# An antibody Fv on the helices of a mobilization protein

The starting design is an antibody Fv that sits across a helical surface of its target, a mobilization protein.

Target sequence: MTPLEYYLKRKEDSRQELATLIAQANQLIGDTHNSLNTHTNQGSNIGNIKMLSQQLQQLTSRIELEKQKGDMLESICLTLTTEG

Starting design: VH: DVQLQESGPSLVKPSQTLSLTCSVTGDSVSSNDWSWIRKFPGNRLEYMGYVNQHGQTYYNPSLKSRISITRDTSKNQYYLDLNSVTTEDTATYYCANGSLSYWGQGTLVTVSA VL: DIVLTQSPATLSVTPGNSVSLSCRASQSVGTSFHWYQQKSHESPRLLIKYIVVRDSGIPSRFRGRGRGTRFRLSINSVETEDFGMYFCQQSRILPWTFGGGTKLEIK

Here is the predicted structure of the unmutated complex.
């Protein structure tokens, strides 16, 4: 495995992790939406909204870090393609 | 190795829905991204969209929300539905994996009255 | 959308000679640039991924290079099985797009 092939693999892994984090956010939003639409307990719905806000903040931080990692990996790959 | 095979009708009437199936062997539909691409007469290739390993989709805006890509992980298949077709949708349709490194053999779909 | 412009549209070559195919992108595609071959009655075949990396089983006579918006595919000592269509493709920005193709034909 060449250095270029190694960092291309890492870039693809980072893209997949980003897609996973976005899917987790979509799942969280979808589950909360369904609970609010079908639930008759108003206290439970308020708790679900608060939890959504906290978990989305955590996911946003992870998404930003993963995006920065992907950008760095792209830069490395660009350098390796010009050295050949 | 991953193998993909398209199936479905070769002739569809205008205004109907074109429905195609891609059968996948050698990989799990649930663990990768899967694409549809079409080739028009005259050698123009168009990327239509994908479904990813989480079931999320992307659709080319050129298809004006006429497109739906779904999957059935228990059958290891994914599907293309293209609504309200016209003769301009006549093309060879290909399924492929997410990196477009494995392609099916293609199926010609003609849209004709 | 990113437009990929391939040139020439048709390239006639005698087997044994070498050729170079060009593709220009309307904006930078980073490393997310690939080459495909398509012979008559076949599906596209990935040749070169990420500008320079040959896909598995691709002969070493196929070489890719380029950066930014300008890319080339070289075929050293063209063989009879090499004739057909060649497409460039970008995967940087959705929708992914293909070039219009270069037909490689026997002179």
């Amino acid at each position: 495995m060449t250095p270029l092939e190694y960092y291309l693999k890492r870039k693809e892994d980072s893209r997949q992790e980003l897609a996973t984090l976005i899917a987790q956010a979509n799942q969280l939003i979808g589950d909360t939406h369904n609970s609010l639409n079908t639930h008759t307990n108003q206290g439970s719905n308020i708790g679900n909204i608060k939890m959504l806000s906290q978990q989305l903040q955590q996911l946003t931080s992870r998404i930003e870090l993963e995006k920065q990692k992907g950008d760095m990996l792209e830069s490395i790959c660009l350098t390796l393609t010009t050295e050949g | 190795d991953v193998q993909l095979q398209e199936s479905g009708p070769s002739l569809v009437k205008p205004s109907q829905t074109l429905s195609l199936t891609c059968s996948v062997t050698g990989d799990s539909v649930s663990s990768n991204d899967w694409s549809w691409i079409r080739k028009f007469p005259g050698n123009r290739l168009e990327y239509m969209g994908y479904v990813n390993q989480h079931g999320q989709t992307y659709y080319n805006p050129s298809l004006k929300s006429r497109i739906s890509i779904t999957r059935d992980t228990s059958k290891n298949q994914y599907y293309l539905d293209l609504n309200s077709v016209t003769t301009e949708d006549t093309a060879t349709y290909y399924c492929a994996n997410g990196s477009l490194s494995y392609w099916g053999q293609g199926t010609l779909v003609t849209v004709s009255a | 959308d990113i437009v990929l412009t391939q040139s020439p549209a048709t390239l006639s070559v005698t087997p044994g000679n070498s050729v170079s195919l060009s593709c220009r992108a309307s904006q930078s595609v980073g490393t997310s640039f690939h080459w495909y071959q398509q012979k008559s009655h076949e599906s596209p075949r990935l040749l070169i991924k990420y500008i320079v990396v040959r896909d598995s089983g691709i002969p070493s006579r196929f070489r890719g290079r380029g950066r930014g918006t300008r890319f080339r595919l070289s075929i050293n000592s063209v063989e009879t099985e090499d004739f057909g269509m060649y497409f460039c493709q970008q995967s940087r920005i959705l929708p992914w797009t293909f070039g219009g193709g270069t037909k490689l034909e026997i002179k």

Binder residues are always marked heavy or light and are numbered sequentially along each chain; unmarked residues are the target's. Heavy D33 forms a salt bridge with R15, while heavy H54 and heavy Q56 together cover A19, T20 and A23. Light Y50 rests on L8, and light V53 on L4 and E5. Light T31 hydrogen-bonds to K11 and E74, light R92 pairs with E74, and light R67, in the framework, meets T82.

All structures and effects here are computed, with each design judged by its predicted interface and not by experiment. Each design is made from the current lead, the best so far, and compared with it.

## Around target R15, L8 and A23

The first design makes the replacement heavy D33Y, at the CDR-H1 aspartate that pairs with R15. It is predicted to weaken binding. No reliable pose emerges, but a neutral tyrosine cannot supply the salt bridge, which may account for the loss.

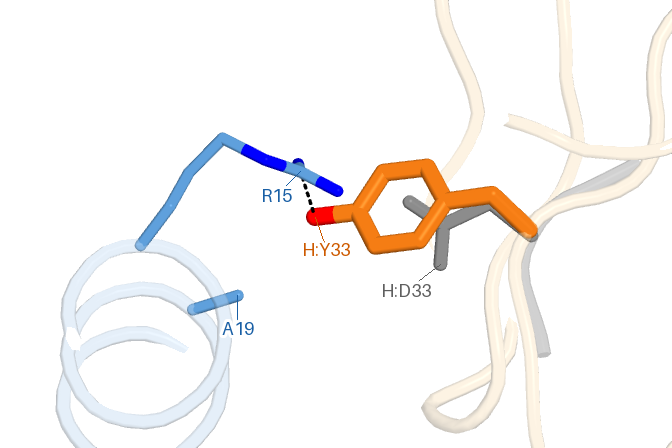
Heavy D33Y is shown with the old side chain in gray, the new one in orange, and target R15 and A19 in blue. These views use one predicted model apiece and draw its polar contacts as dashes; only those that persist from model to model count as bonds in the text.

Light Y50I exchanges the CDR-L2 ring lying on L8 for a branched aliphatic side chain. Predicted affinity is far lower. The Fv cannot be placed with confidence, and the result suggests that hydrophobicity alone is not enough here.

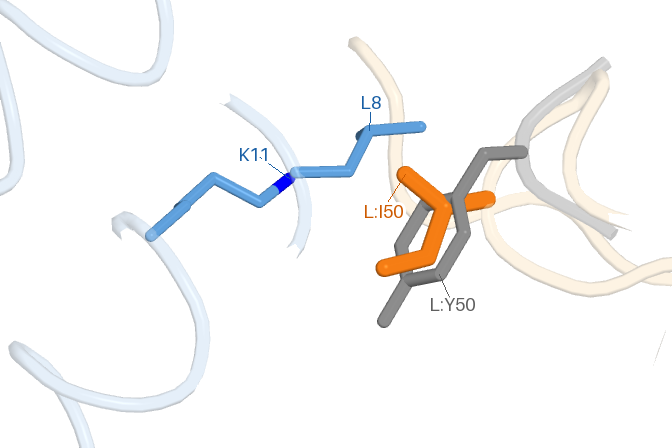
Light Y50I is shown beside target L8 and K11.

The next design combines heavy Q56M, at a glutamine touching A23, with heavy G98Y, at a CDR-H3 glycine without a lasting contact. The pair is predicted to improve binding and becomes the current lead. Heavy M56 spreads over I22, A23 and N26, heavy Y98 lies against R15 and hydrogen-bonds to it, and light T31 adds packing against E74. A flexible, nonpolar methionine plausibly suits the patch around A23, though either replacement could supply the gain.

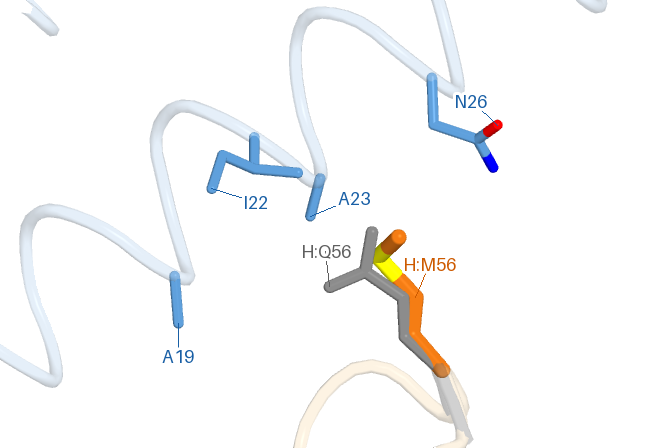
Heavy Q56M appears with target A19, I22, A23 and N26.

Light Y50R puts a positive charge where the ring meets L8. This is predicted to impair binding. The Fv adopts a different pose, with light R50 forming a salt bridge to E64 and lying against the like-charged K67. Arginine seems a poor partner for the original leucine surface.

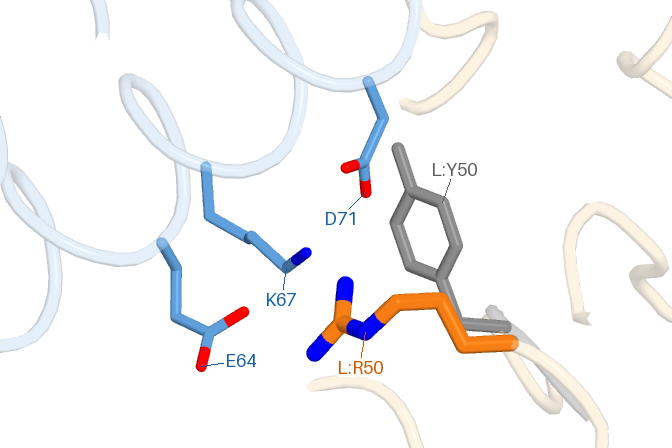
Light Y50R is shown near target E64, K67 and D71, with the old binder laid onto the new pose.

## The polar stretch from target K11 to Q16

Light S32D alters a CDR-L1 serine that only grazes K11. Predicted affinity is higher, and the replacement is carried forward. Light D32 forms a salt bridge with K11, which apparently outweighs the cost of bringing a carboxylate close to E74.

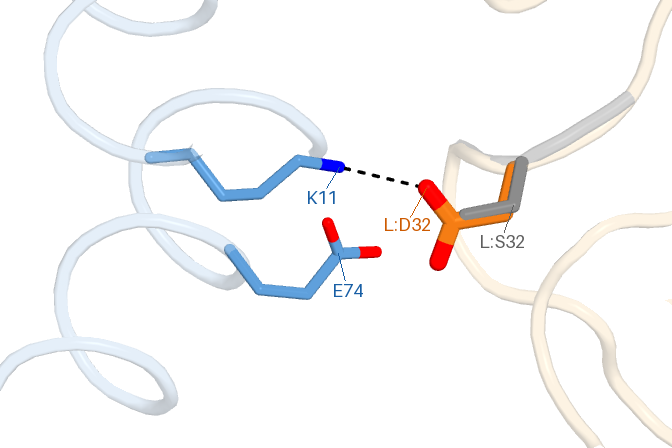
Light S32D is drawn with target K11 and E74.

Heavy Q53T and heavy M56F come together in CDR-H2, where the glutamine brushes Q16 and the methionine covers A23 and N26. The design is predicted to weaken binding. Heavy T53 has no persistent contact, while heavy F56 keeps both of the methionine's partners. Shorter reach or a stiffer ring could be responsible, but the contacts do not settle it.

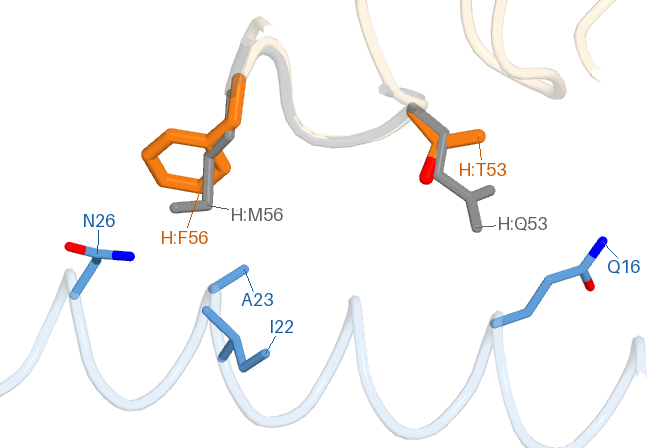
Heavy Q53T and heavy M56F appear with target Q16, I22, A23 and N26.

Heavy Q53Y changes the same glutamine beside Q16, and heavy Y98D removes the ring resting on R15. Predicted affinity is about the same, so the current lead stays. Heavy Y53 packs against Q16 and hydrogen-bonds to T20, while heavy D98 finds no steady partner. R15 trades heavy D33 for light D32, which also nears E12, and light Y50 gains a hydrogen bond to E12. Gains and losses may cancel.

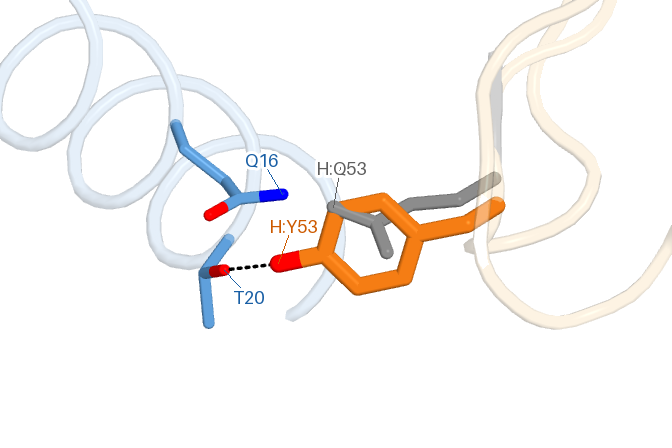
Heavy Q53Y is shown beside target Q16 and T20.

Heavy Y98F and light Y50M replace the tyrosines lying on R15 and L8, respectively. Together they are predicted to impair binding severely, and no dependable pose results. Loss of the light-chain ring is a plausible cause, given the isoleucine result, although the two effects are not separated.

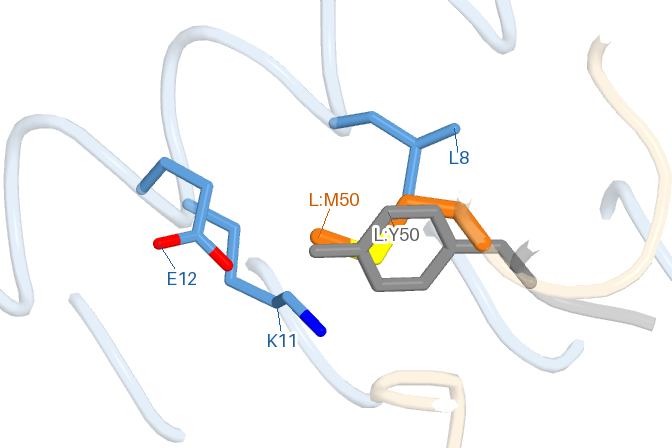
Light Y50M is drawn with target L8, K11 and E12.

Heavy Q53R and light S91R introduce arginines at the glutamine skimming Q16 and at a CDR-L3 serine with no stable contact. This design is predicted to strengthen binding and takes over as the current lead. Heavy R53 lies along Q16 and hydrogen-bonds to it, whereas light R91 makes no steady target contact. Heavy D33 switches from R15 to a hydrogen bond with Q16, heavy Y98 leaves R15, and light D32 pairs with R15 while approaching E12. The richer network around Q16 may explain the gain, but light R91 could contribute indirectly.

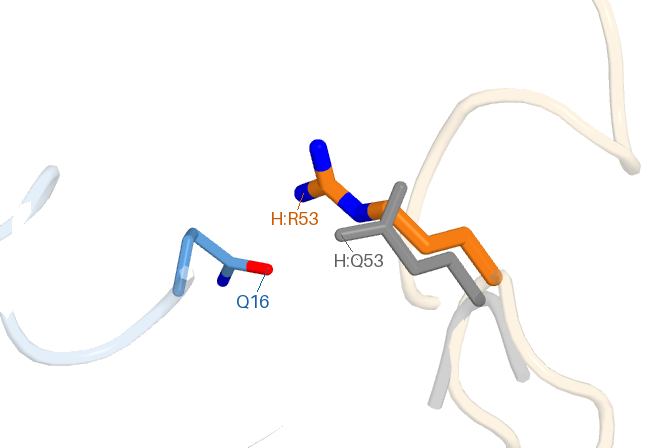
Heavy Q53R is shown with target Q16.

## Light CDR-L2 beside target L4, L8 and E12

Heavy S31N changes a serine with no regular target partner, and light V52I enlarges a valine touching T81. Predicted binding is essentially unchanged, and neither is kept. Heavy N31 remains unengaged, while light I52 reaches L4 as well as T81, a contact that seems to add little.

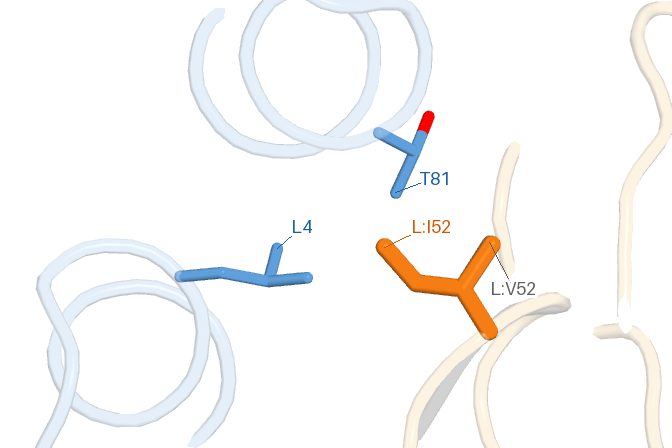
Light V52I appears with target L4 and T81.

Heavy Y98L replaces a tyrosine now without a steady contact, and light Y50P replaces one that covers L8 and E12 and hydrogen-bonds to E12. Predicted affinity is much lower. The pose shifts: light P50 still touches L8 and E12, heavy L98 meets Q16 and light R67 reaches L78, but heavy D33 and heavy R53 both lose Q16. Proline may reshape its loop, or leucine may disturb the Q16 network.

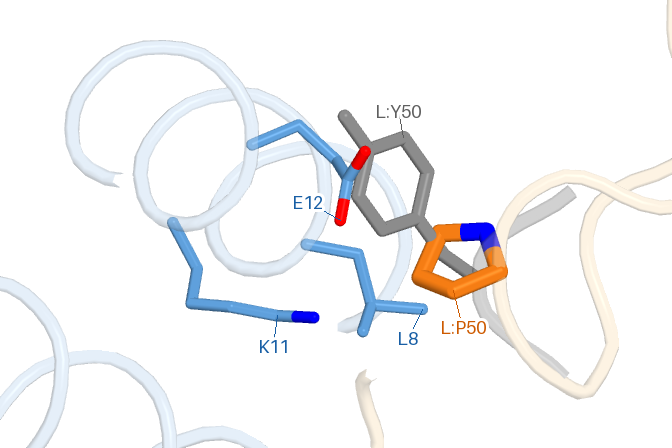
Light Y50P is shown near target L8, K11 and E12, with the old binder laid onto the new pose.

Light Y50H sets a smaller, more polar ring in place of the tyrosine spanning L8 and E12. It is predicted to weaken binding. Light H50 keeps L8 but loses E12, probably for lack of reach, and easing the close approach of light D32 to E12 does not appear to compensate.

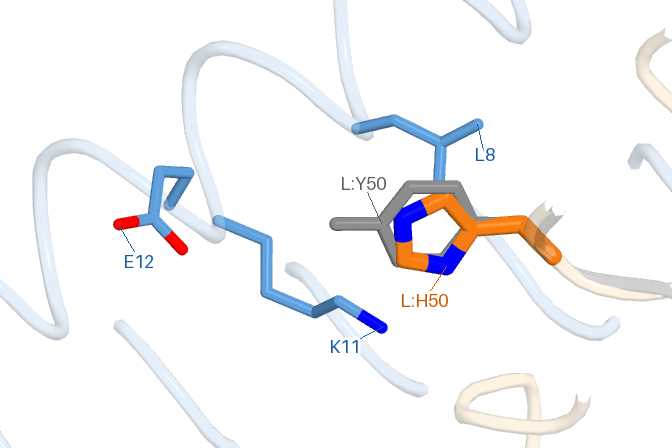
Light Y50H is drawn with target L8, K11 and E12.

Light Y50N trades that tyrosine on L8 and E12 for a short amide. Here too, predicted affinity is lower. The contacts change as they do with histidine, suggesting that a small hydrogen-bonding group cannot stand in for a large ring.

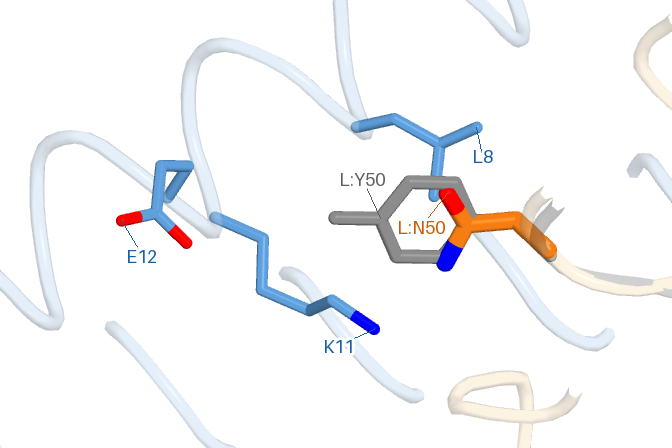
Light Y50N appears beside target L8, K11 and E12.

## The heavy loops and light CDR-L1

Heavy D33G removes the side chain hydrogen-bonded to Q16, while heavy N52L alters an asparagine at the edge of A19. The combination is predicted to weaken binding greatly. Heavy G33 holds no contact, and heavy L52 still only skirts A19. Heavy R53 loses its packing against Q16, and heavy H54 loses both A23 and its hydrogen bond to T20. One or both original residues may help position these neighbors.

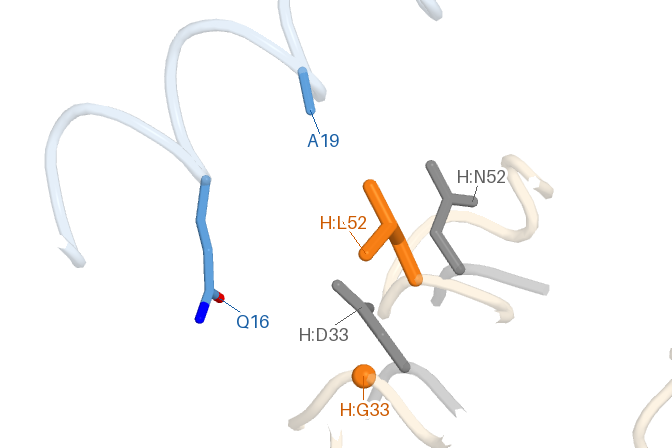
Heavy D33G and heavy N52L are shown with target Q16 and A19.

Light T31R replaces a threonine that hydrogen-bonds to K11 and E74, makes a backbone hydrogen bond with E74, and nestles against E74, C77 and L78. Predicted affinity falls sharply. No trustworthy pose is found; arginine is probably too long for this niche, and its charge may be unwelcome beside K11.

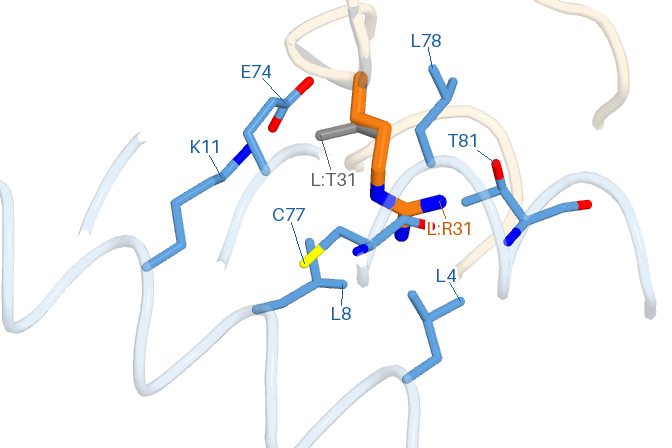
Light T31R, laid onto the earlier design's pose, is shown among target residues including K11, E74, C77 and L78.

Light D32Y replaces the aspartate paired with K11 and R15, and light Y50F removes the hydroxyl bonded to E12. Predicted affinity is little changed, and the current lead stands. Light Y32 hydrogen-bonds to K11 and lies against K11 and E74, while light F50 retains L8. Heavy D33 leaves Q16 for R15, heavy Y98 also returns to R15, light I51 meets T81, and light R92 parts from E74 and R15. New packing and less charge repulsion may offset the lost polar bonds.

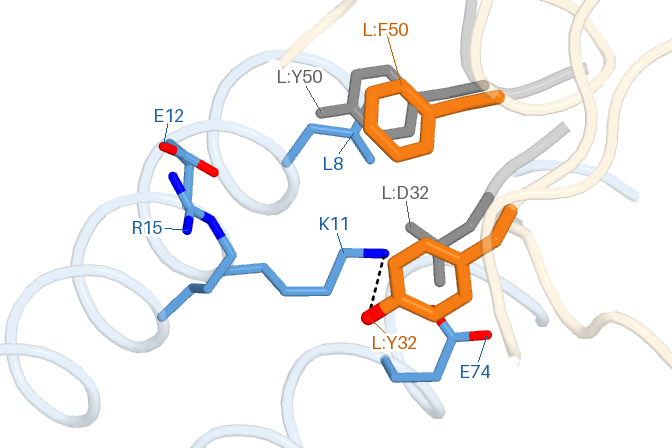
Light D32Y and light Y50F appear with target L8, K11, E12, R15 and E74.

Heavy H54K changes a histidine that hydrogen-bonds to T20 and touches A23, while heavy M56F changes the methionine across I22, A23 and N26. The pair is predicted to impair binding. Heavy K54 keeps only packing against T20, heavy F56 touches only A23, and heavy R53 no longer lies against Q16. Phenylalanine at heavy 56 may fit poorly, since both designs carrying it fare worse, but it is never tested alone.

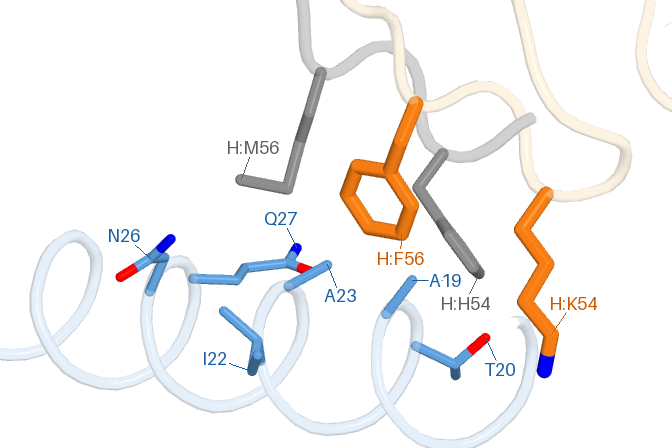
Heavy H54K and heavy M56F are drawn with target residues including T20, I22, A23 and N26.

## The interface as a whole

The best design carries heavy Q53R, Q56M and G98Y with light S32D and S91R. Its predicted affinity is far higher than that of the starting design, and its interface is modelled with confidence.

Final design: VH: DVQLQESGPSLVKPSQTLSLTCSVTGDSVSSNDWSWIRKFPGNRLEYMGYVNRHGMTYYNPSLKSRISITRDTSKNQYYLDLNSVTTEDTATYYCANYSLSYWGQGTLVTVSA VL: DIVLTQSPATLSVTPGNSVSLSCRASQSVGTDFHWYQQKSHESPRLLIKYIVVRDSGIPSRFRGRGRGTRFRLSINSVETEDFGMYFCQQRRILPWTFGGGTKLEIK

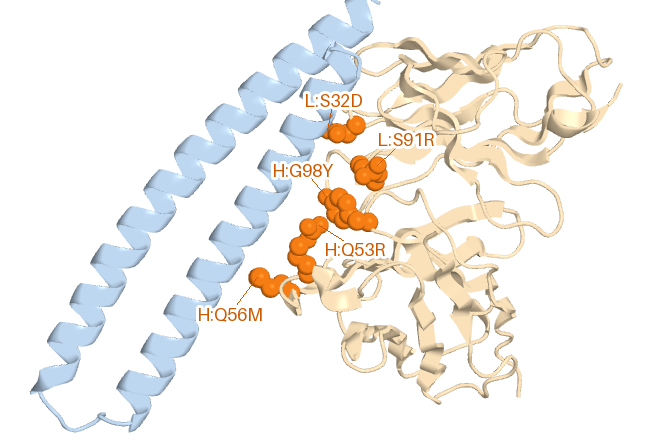
The whole final complex is shown with the target in pale blue, the binder in pale orange, and side chains that differ from the start as orange spheres.

On the light chain, the predictions favor a compact threonine at 31, between K11 and E74, and a large aromatic ring at 50, over L8. Tyrosine there also bonds to E12, though phenylalanine is tolerated alongside light D32Y. At light 32 they favor aspartate facing K11 and R15, the only gain traced to a single replacement.

On the heavy chain, they favor aspartate at 33 and a long hydrogen-bond donor such as arginine at 53, both meeting Q16, with histidine at 54 against T20 and flexible methionine at 56 over I22, A23 and N26. Most of this evidence comes from paired replacements, and heavy Y98 and light R91 end without steady target contacts, so their value is uncertain.

The predictions argue against a long, positive side chain at light 31, aliphatic, charged or smaller polar residues at light 50, and giving up the aspartate at heavy 33. More tentatively, they also discourage phenylalanine at heavy 56.